# Changing a nanobody's interface with tropinone reductase I

The target was tropinone reductase I from Pentapetalae, or possibly one domain of it: MAQEGNGNSSRCSSHNGDNGNRWSLQGMTALVTGGTKGIGHAVVEELARLGATVYTCSRNEAEINECLKDWKSKGFRVAGSACDVSSKSEREKLMFAVSSVFHGKLNILVSLTRP

The starting binder was a nanobody (VHH): QVQLQESGGGLVQPGGSLRLSCAASGSISNILISGWYRQTPGNQRELVATIDVFGNEKYADSLKGRFTISRENAENTVYLQMNSLKPEDTAIYYCKYHIILGRVDPYDYWGQGTQVTVSS

Folding the sequences together gives this model.
Amino acid sequence: MAQEGNGNSSRCSSHNGDNGNRWSLQGMTALVTGGTKGIGHAVVEELARLGATVYTCSRNEAEINECLKDWKSKGFRVAGSACDVSSKSEREKLMFAVSSVFHGKLNILVSLTRP
Amino acid sequence: QVQLQESGGGLVQPGGSLRLSCAASGSISNILISGWYRQTPGNQRELVATIDVFGNEKYADSLKGRFTISRENAENTVYLQMNSLKPEDTAIYYCKYHIILGRVDPYDYWGQGTQVTVSS
């Protein structure tokens, strides 16, 4: 979902500050569970590409760490940690971490479960 | 276990500058927030500055833009550049890391503190 701000899209002489920052998800915070594979991975990347700040998780610690390294190299604003979302205890710890970095403000939640 | 190594404190004249550093080592999965606090005798530790995993910086209002926090991700190191130092900046400065240790567990870790003394 994209919202155009006061931007006019000009490829020649436009202000650098308008390109992708003002009419996108800039300033939005997101949590995507299961973001290291498949649809979750695509959702994380698209939200980040649109300017959102994204926290994500995966059961597999090695996968999440590898994805985070890759996303950092692409300039995406993504953080994450391991989490088995079927565990209530781990979900609570995840939400504590998310609340810490987003200062209690979560705009978008994408909760992916197994098909 | 996480270990924090602080350095850069010392004695400086008013108006001078110091750069503090704090390197984190150990089995760290993720650093969510890092920062600096300071404490004078008889008082509680007070926030100086933080930087989060996304790069957002926060400063105590009383510092009037004299201090700058930054980090080096490759070495898990956070820095505090302190300029225009005043005698009231004399304190023990502590770094603090809010991390995910192991798989899922959030923890706060504090450094041992480094003394900064500003005197004529």

Residues are numbered sequentially along each chain, without an antibody numbering scheme. All structures here were predicted, and all outcomes came from scoring their interfaces rather than from measurement.

The site spanned a stretch of target strands, including T53 to Y55 and V78 to A82, and a helical face bearing E90, K93, F96, A97, S100 and V101. In the starting model, the binder's CDR1 reached target E61, G80 and the helical face. CDR2 laid F54 on a largely nonpolar patch beside target R77, while CDR3 formed salt bridges with target E90 and K93.

## D105Y

The change D105Y in CDR3 left the modelled interaction about the same. The aspartate had formed a salt bridge with target K93, whereas tyrosine rested against K93 and F96. The aromatic packing may have made up for the lost charge pair. The starting design was retained.

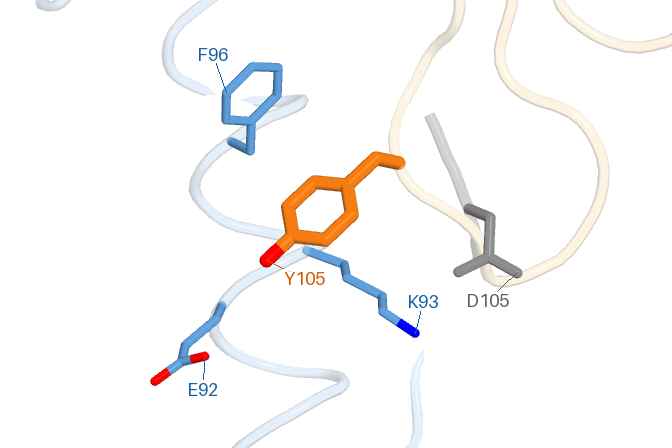
D105Y is shown beside target E92, K93 and F96, with the old side chain in gray, the new one in orange and target residues in blue. These views use one predicted model apiece and draw its polar contacts as dashes; a bond that most other predictions lack is treated as absent in the text.

## N30K

With N30K in CDR1, the mutant came out far ahead in the prediction. Asparagine had hydrogen-bonded to the backbone of target G80, and lysine bonded to target N65 instead. Binder I33 also gained packing against target V101, as did binder H98 against target S100. The long, flexible side chain may have reached a polar partner while letting the loops settle on the helix. This became the best design so far.

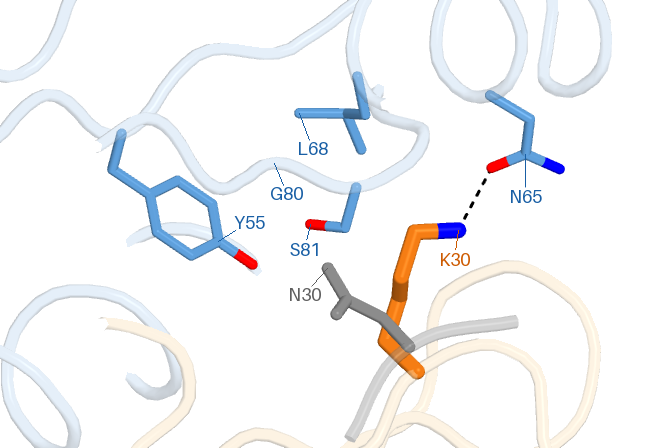
N30K is shown with target Y55, N65, L68, G80 and S81.

## P106Y

Introducing P106Y into CDR3 weakened the modelled interaction. Proline had lain against target K93 and F96; tyrosine contacted K93 and A97 and hydrogen-bonded to S81. Meanwhile, binder L32 lost target A97, and binder H98 lost its hold on target S100. The large ring probably made room for itself at its neighbours' expense, and it was not kept.

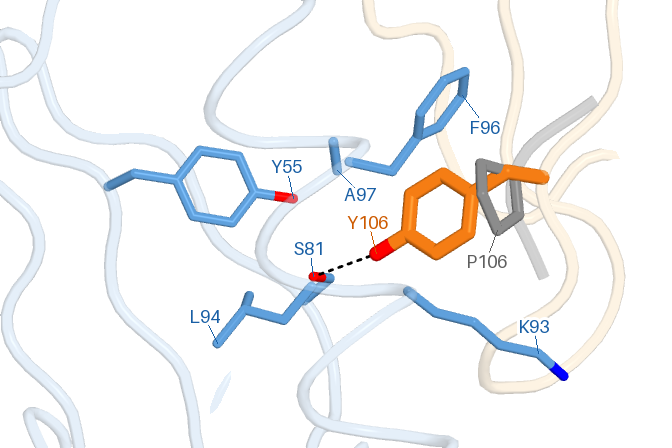
P106Y is shown among target residues including S81, K93, F96 and A97.

## K30M

The K30M mutant was far inferior by the score to the best design so far. Methionine resembles lysine in length but lacks its charged amino group. It only grazed target L68 and G80, and the hydrogen bond to target N65 disappeared, as did that between binder S29 and target E61. Length alone therefore seemed insufficient, and lysine stayed.

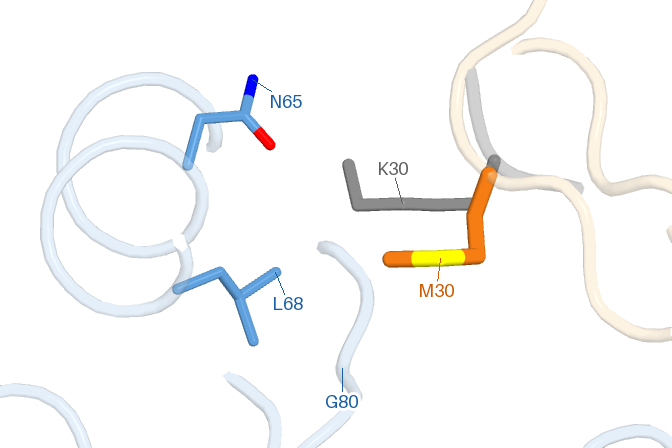
K30M is shown near target N65, L68 and G80.

## D105N

D105N came out behind in the prediction and was discarded. Asparagine still lay against target K93, but a neutral hydrogen bond replaced the salt bridge, and binder P106 lost contact with that lysine. Unlike the earlier tyrosine, asparagine added no packing on target F96, which may explain why removing the charge carried a cost here.

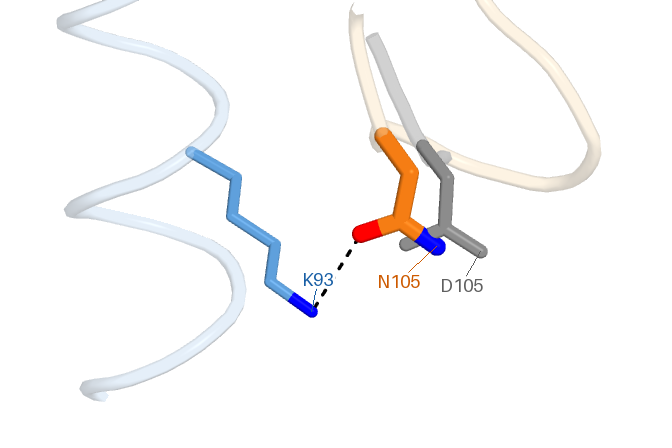
D105N is shown beside target K93.

## S29L/K30S/I33Q/V104I

Together, S29L/K30S/I33Q/V104I made the modelled interaction much weaker. In CDR1, L29 traded a hydrogen bond to target E61 for packing around target I64 and L68. Binder S30 bonded to the target's G80 backbone instead of N65, and binder Q33 gave up isoleucine's contacts with target S100 and V101.

In CDR3, I104 gained packing against target S81, K93 and L94 and a backbone hydrogen bond with A82, but in CDR2, N56 lost its bond to target R77. The interface appeared to have shifted, although no single change could be blamed. None was carried forward.

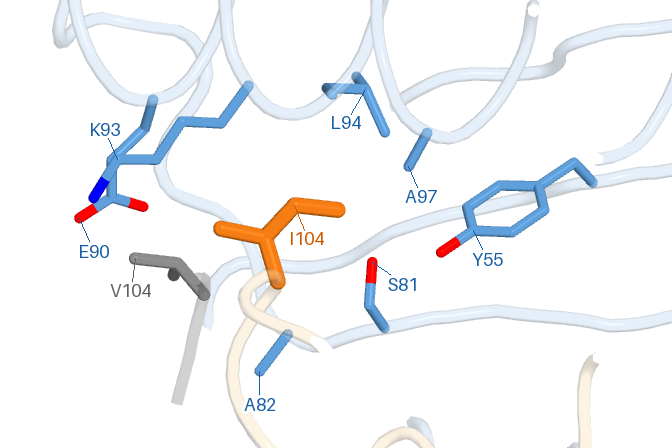
V104I is shown among target residues including S81, A82, K93 and L94.

## I100Q

The CDR3 change I100Q put the mutant far behind in the prediction. Isoleucine had only brushed target S81 and A97, and glutamine sat more fully against S81. However, binder I33 lost its packing on target V101, and binder H98 lost its packing on target F96 and S100. A polar amide may have disturbed this partly nonpolar region, so even a lightly engaged residue could matter. Isoleucine was retained.

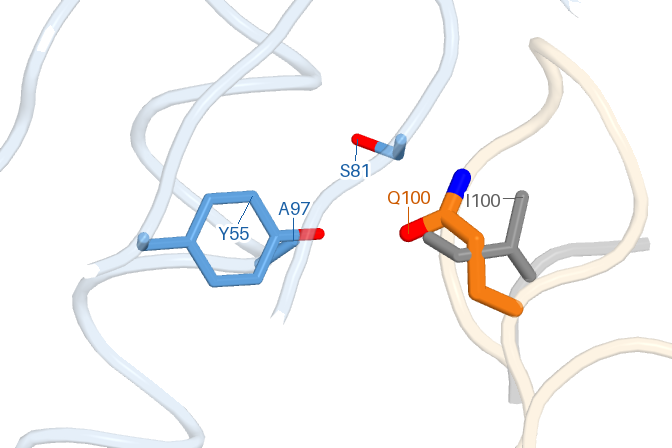
I100Q is shown with target Y55, S81 and A97.

## L32F

By the score, L32F in CDR1 was greatly inferior. Leucine had fitted against target A97 and V101, while phenylalanine kept V101 but exchanged A97 for Y55. Binder S29, I33 and V53 also lost contacts. Both side chains are hydrophobic, so the ring's size or shape was the likelier difficulty. The change was dropped.

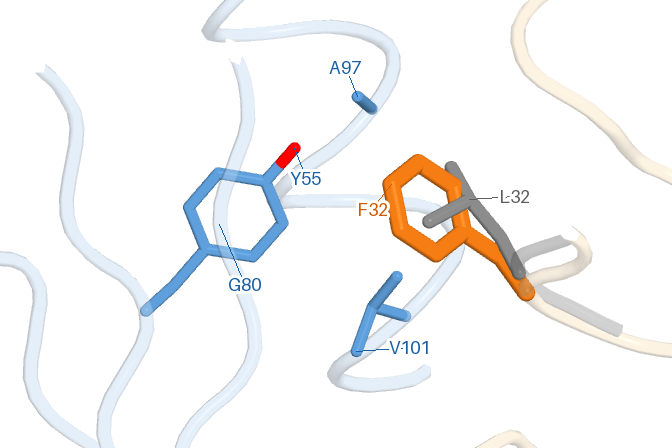
L32F is shown with target Y55, G80, A97 and V101.

## I33V/F54N/I100W/D105T

The combination I33V/F54N/I100W/D105T fell far behind in the prediction and was set aside. The binder could not be placed reliably on the target, leaving no new contacts to interpret. Binder F54 had covered a broad surface including target T53, V78, A79, V101 and F102. A small, polar asparagine would plausibly cover it poorly, but the other changes could also have contributed.

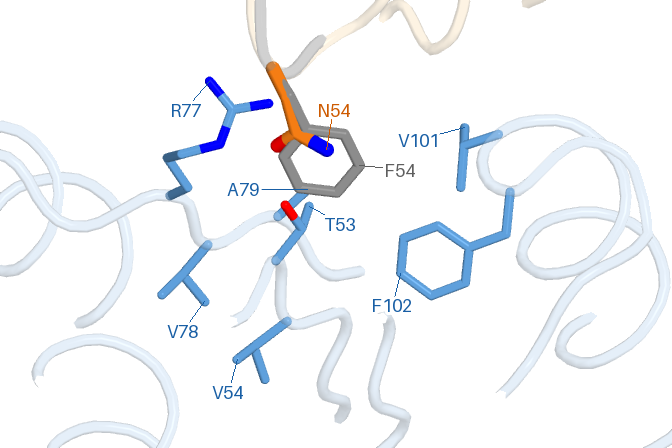
F54N is shown on the earlier design's pose, near target residues including T53, R77, A79 and F102.

## P106V

The modelled interaction grew stronger with P106V. Where proline had contacted target K93 and F96, valine lay against F96 and A97. Nearby, binder V104 moved from target A82 to E90 and K93. A compact, branched hydrophobic residue apparently suited this helical surface better than rigid proline or bulky tyrosine. The best design so far now carried N30K/P106V.

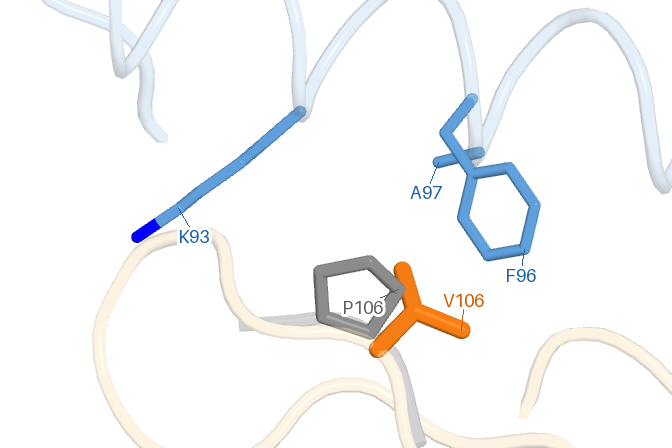
P106V is shown against target K93, F96 and A97.

## R103V

R103V in CDR3 proved inferior by the score. Arginine had formed a salt bridge with target E90, hydrogen-bonded to the backbone of R59 and rested on A82. Valine made only glancing contact with A82 and E90. The loss of both reach and positive charge was the likely cause, and arginine was kept.

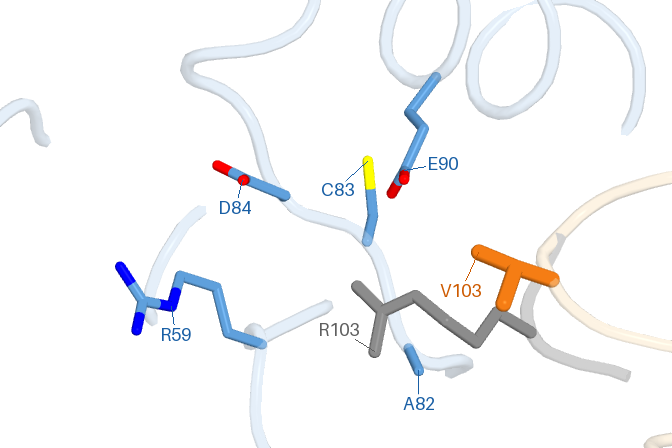
R103V is shown with target R59, A82, C83, D84 and E90.

## D52N

The CDR2 mutant D52N finished roughly level in the prediction. Aspartate had scarcely reached target V101, whereas asparagine, whose amide can donate a hydrogen bond, engaged its backbone. Binder I33, V53 and F54 gained packing, but F54 lost its backbone hydrogen bond to target R77. Gains and losses may have cancelled, and the best design so far was unchanged.

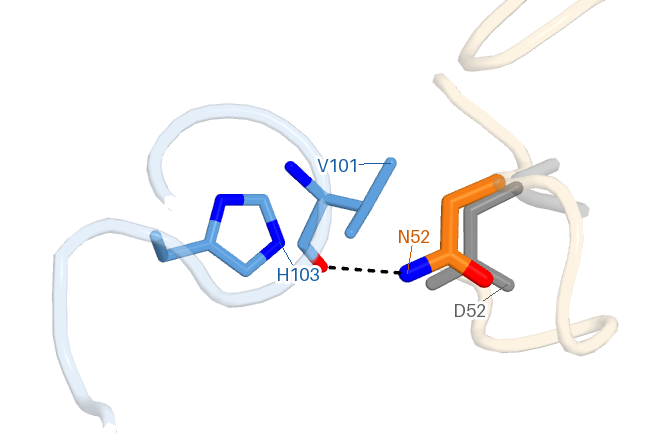
D52N is shown beside target V101 and H103.

## D52N/F54W/N56D/H98V

With D52N/F54W/N56D/H98V, the mutant was superior by the score. In CDR2, W54 covered much the same patch as phenylalanine, D56 turned a hydrogen bond with target R77 into a salt bridge, and N52 only skimmed target V101. In CDR3, V98 preserved packing on target F96 and S100 without histidine's hydrogen bond. Elsewhere, binder T50 met target H103, and binder K30 switched from target N65 to the G80 backbone.

A broad aromatic ring beside a complementary charge pair offered a plausible explanation, but the gain belonged to the set as a whole. Only D52N had been tried alone, with little effect. All four changes joined the best design so far.

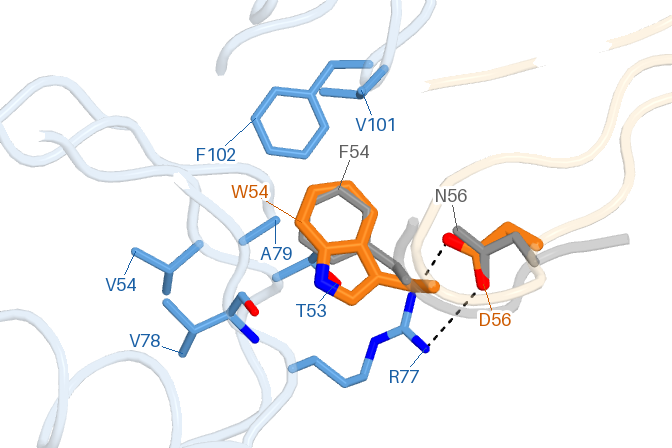
F54W and N56D are shown with target residues including T53, R77, A79, V101 and F102.

## L32W

L32W greatly weakened the modelled interaction and was rejected. Tryptophan kept leucine's contact with target V101 but left A97 for Y55 and A79. Despite some gains elsewhere, binder T50 and K58 both lost target H103, and binder V98 lost target F96. As with phenylalanine, a large ring seemed to disturb the surrounding fit.

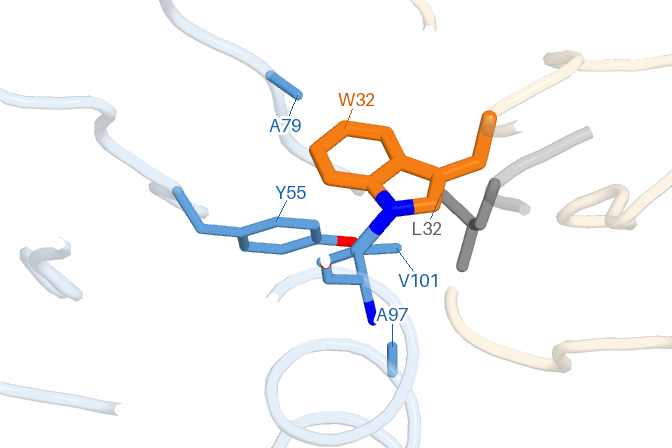
L32W is shown with target Y55, A79, A97 and V101.

## N52H/D56R/I100L/Y107W

The mutant N52H/D56R/I100L/Y107W was far inferior by the score, and its model gave no dependable binding arrangement. Binder N52, I100 and Y107 had made only marginal contacts, but D56 had paired with target R77. Putting arginine opposite arginine could have replaced attraction with repulsion, although that effect was not isolated. None of these changes was retained.

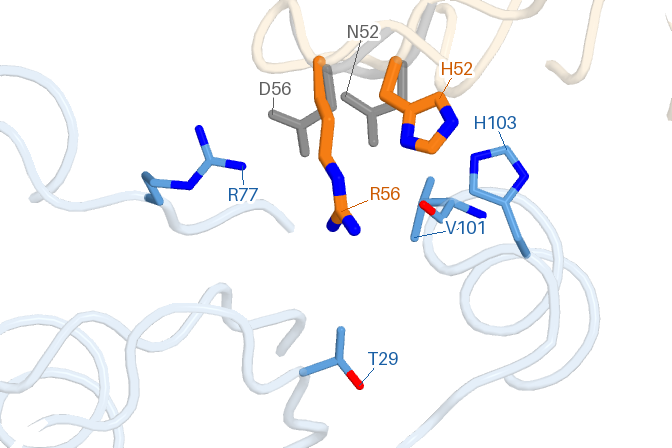
D56R and N52H are shown on the earlier design's pose, with target T29, R77, V101 and H103.

## V106E

After V106E, the design came out far behind in the prediction. Glutamate preserved valine's contacts with target F96 and A97 and added hydrogen bonds to S100 and the A97 backbone. However, binder I33, T50 and V98 lost packing. The new bonds probably did not repay the cost of drawing a carboxylate out of water against a largely nonpolar surface. Valine stayed.

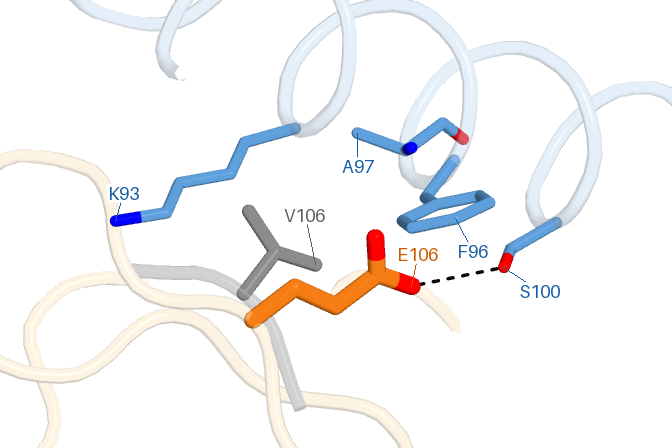
V106E is shown against target K93, F96, A97 and S100.

## L32F in the updated design

Repeated on the best design so far, L32F again made the modelled interaction much weaker. This time phenylalanine kept both target A97 and V101 and added Y55, while binder T50 lost target H103. These contacts did not readily explain so large a drop, but the result agreed with the other aromatic changes here. Leucine remained.

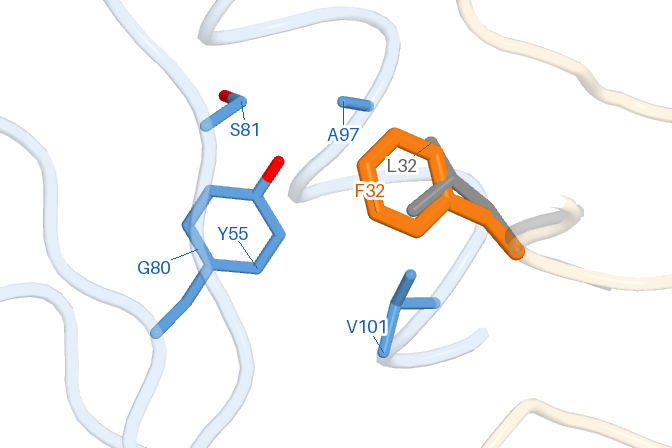
L32F is shown with target Y55, G80, S81, A97 and V101.

## K30L

The prediction placed K30L behind the best design so far. Leucine leaned on target Y55 but could not reproduce lysine's hydrogen bond to the G80 backbone. Binder L32 and W54 also gained target Y55, while binder T50 and K58 lost target H103. Together with K30M, this suggested that hydrophobic packing was a poor substitute for lysine's charged tip, and the change was not adopted.

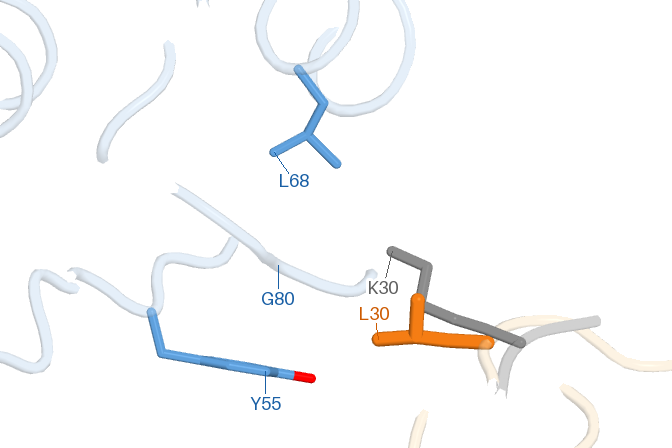
K30L is shown near target Y55, L68 and G80.

## V106I

V106I was about equal by the score. Isoleucine retained target F96 and A97 and added packing and a backbone hydrogen bond with K93, but binder D105 lost its salt bridge to that lysine. The position seemed to tolerate a slightly larger aliphatic residue without net benefit, and valine was kept.

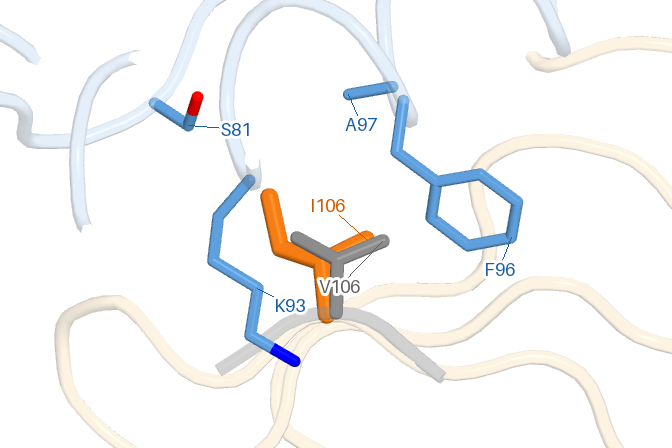
V106I is shown with target S81, K93, F96 and A97.

## N30K/D52N/F54W/N56D/H98V/P106V

The best design overall carried these six changes. It came out far ahead of the starting nanobody in the prediction, and its interface was modelled with confidence.

Its sequence was: QVQLQESGGGLVQPGGSLRLSCAASGSISKILISGWYRQTPGNQRELVATINVWGDEKYADSLKGRFTISRENAENTVYLQMNSLKPEDTAIYYCKYVIILGRVDVYDYWGQGTQVTVSS

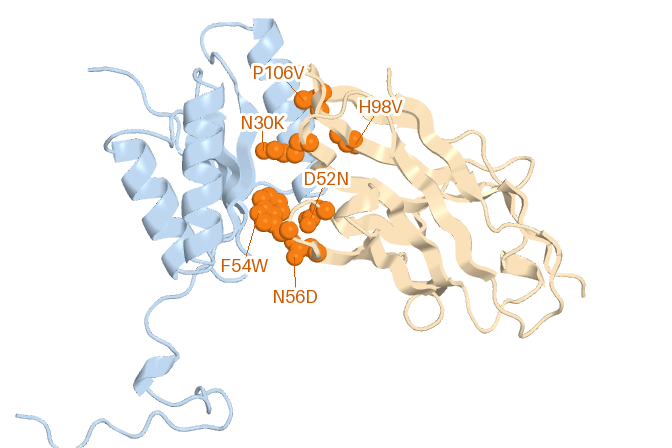
The final complex is shown with the target in pale blue, the binder in pale orange and side chains that differ from the start as orange spheres.

## What the predictions favored

Along the target's helical face, the predictions favored aliphatic side chains of moderate size. These included leucine at binder position 32, against target A97 and V101, and valine or isoleucine at binder position 106, against target F96 and A97. Binder I33 and V98 lay on the same face, and I100 was worth preserving despite its light contact. The broader patch around target A79 and F102 accommodated an aromatic residue at binder position 54, with tryptophan arriving as part of a combined change.

Around this packing, the favored design placed charged residues near polar partners. Binder K30 reached target N65 or the G80 backbone, and binder D56, R103 and D105 paired with target R77, E90 and K93, respectively. The last pair appeared replaceable when new packing compensated.

The predictions argued against aromatic rings at binder position 32, tyrosine or glutamate at 106, glutamine at 100, asparagine at 105, and hydrophobic replacements for K30 or R103. An added local contact was often no advantage when neighbouring residues lost theirs.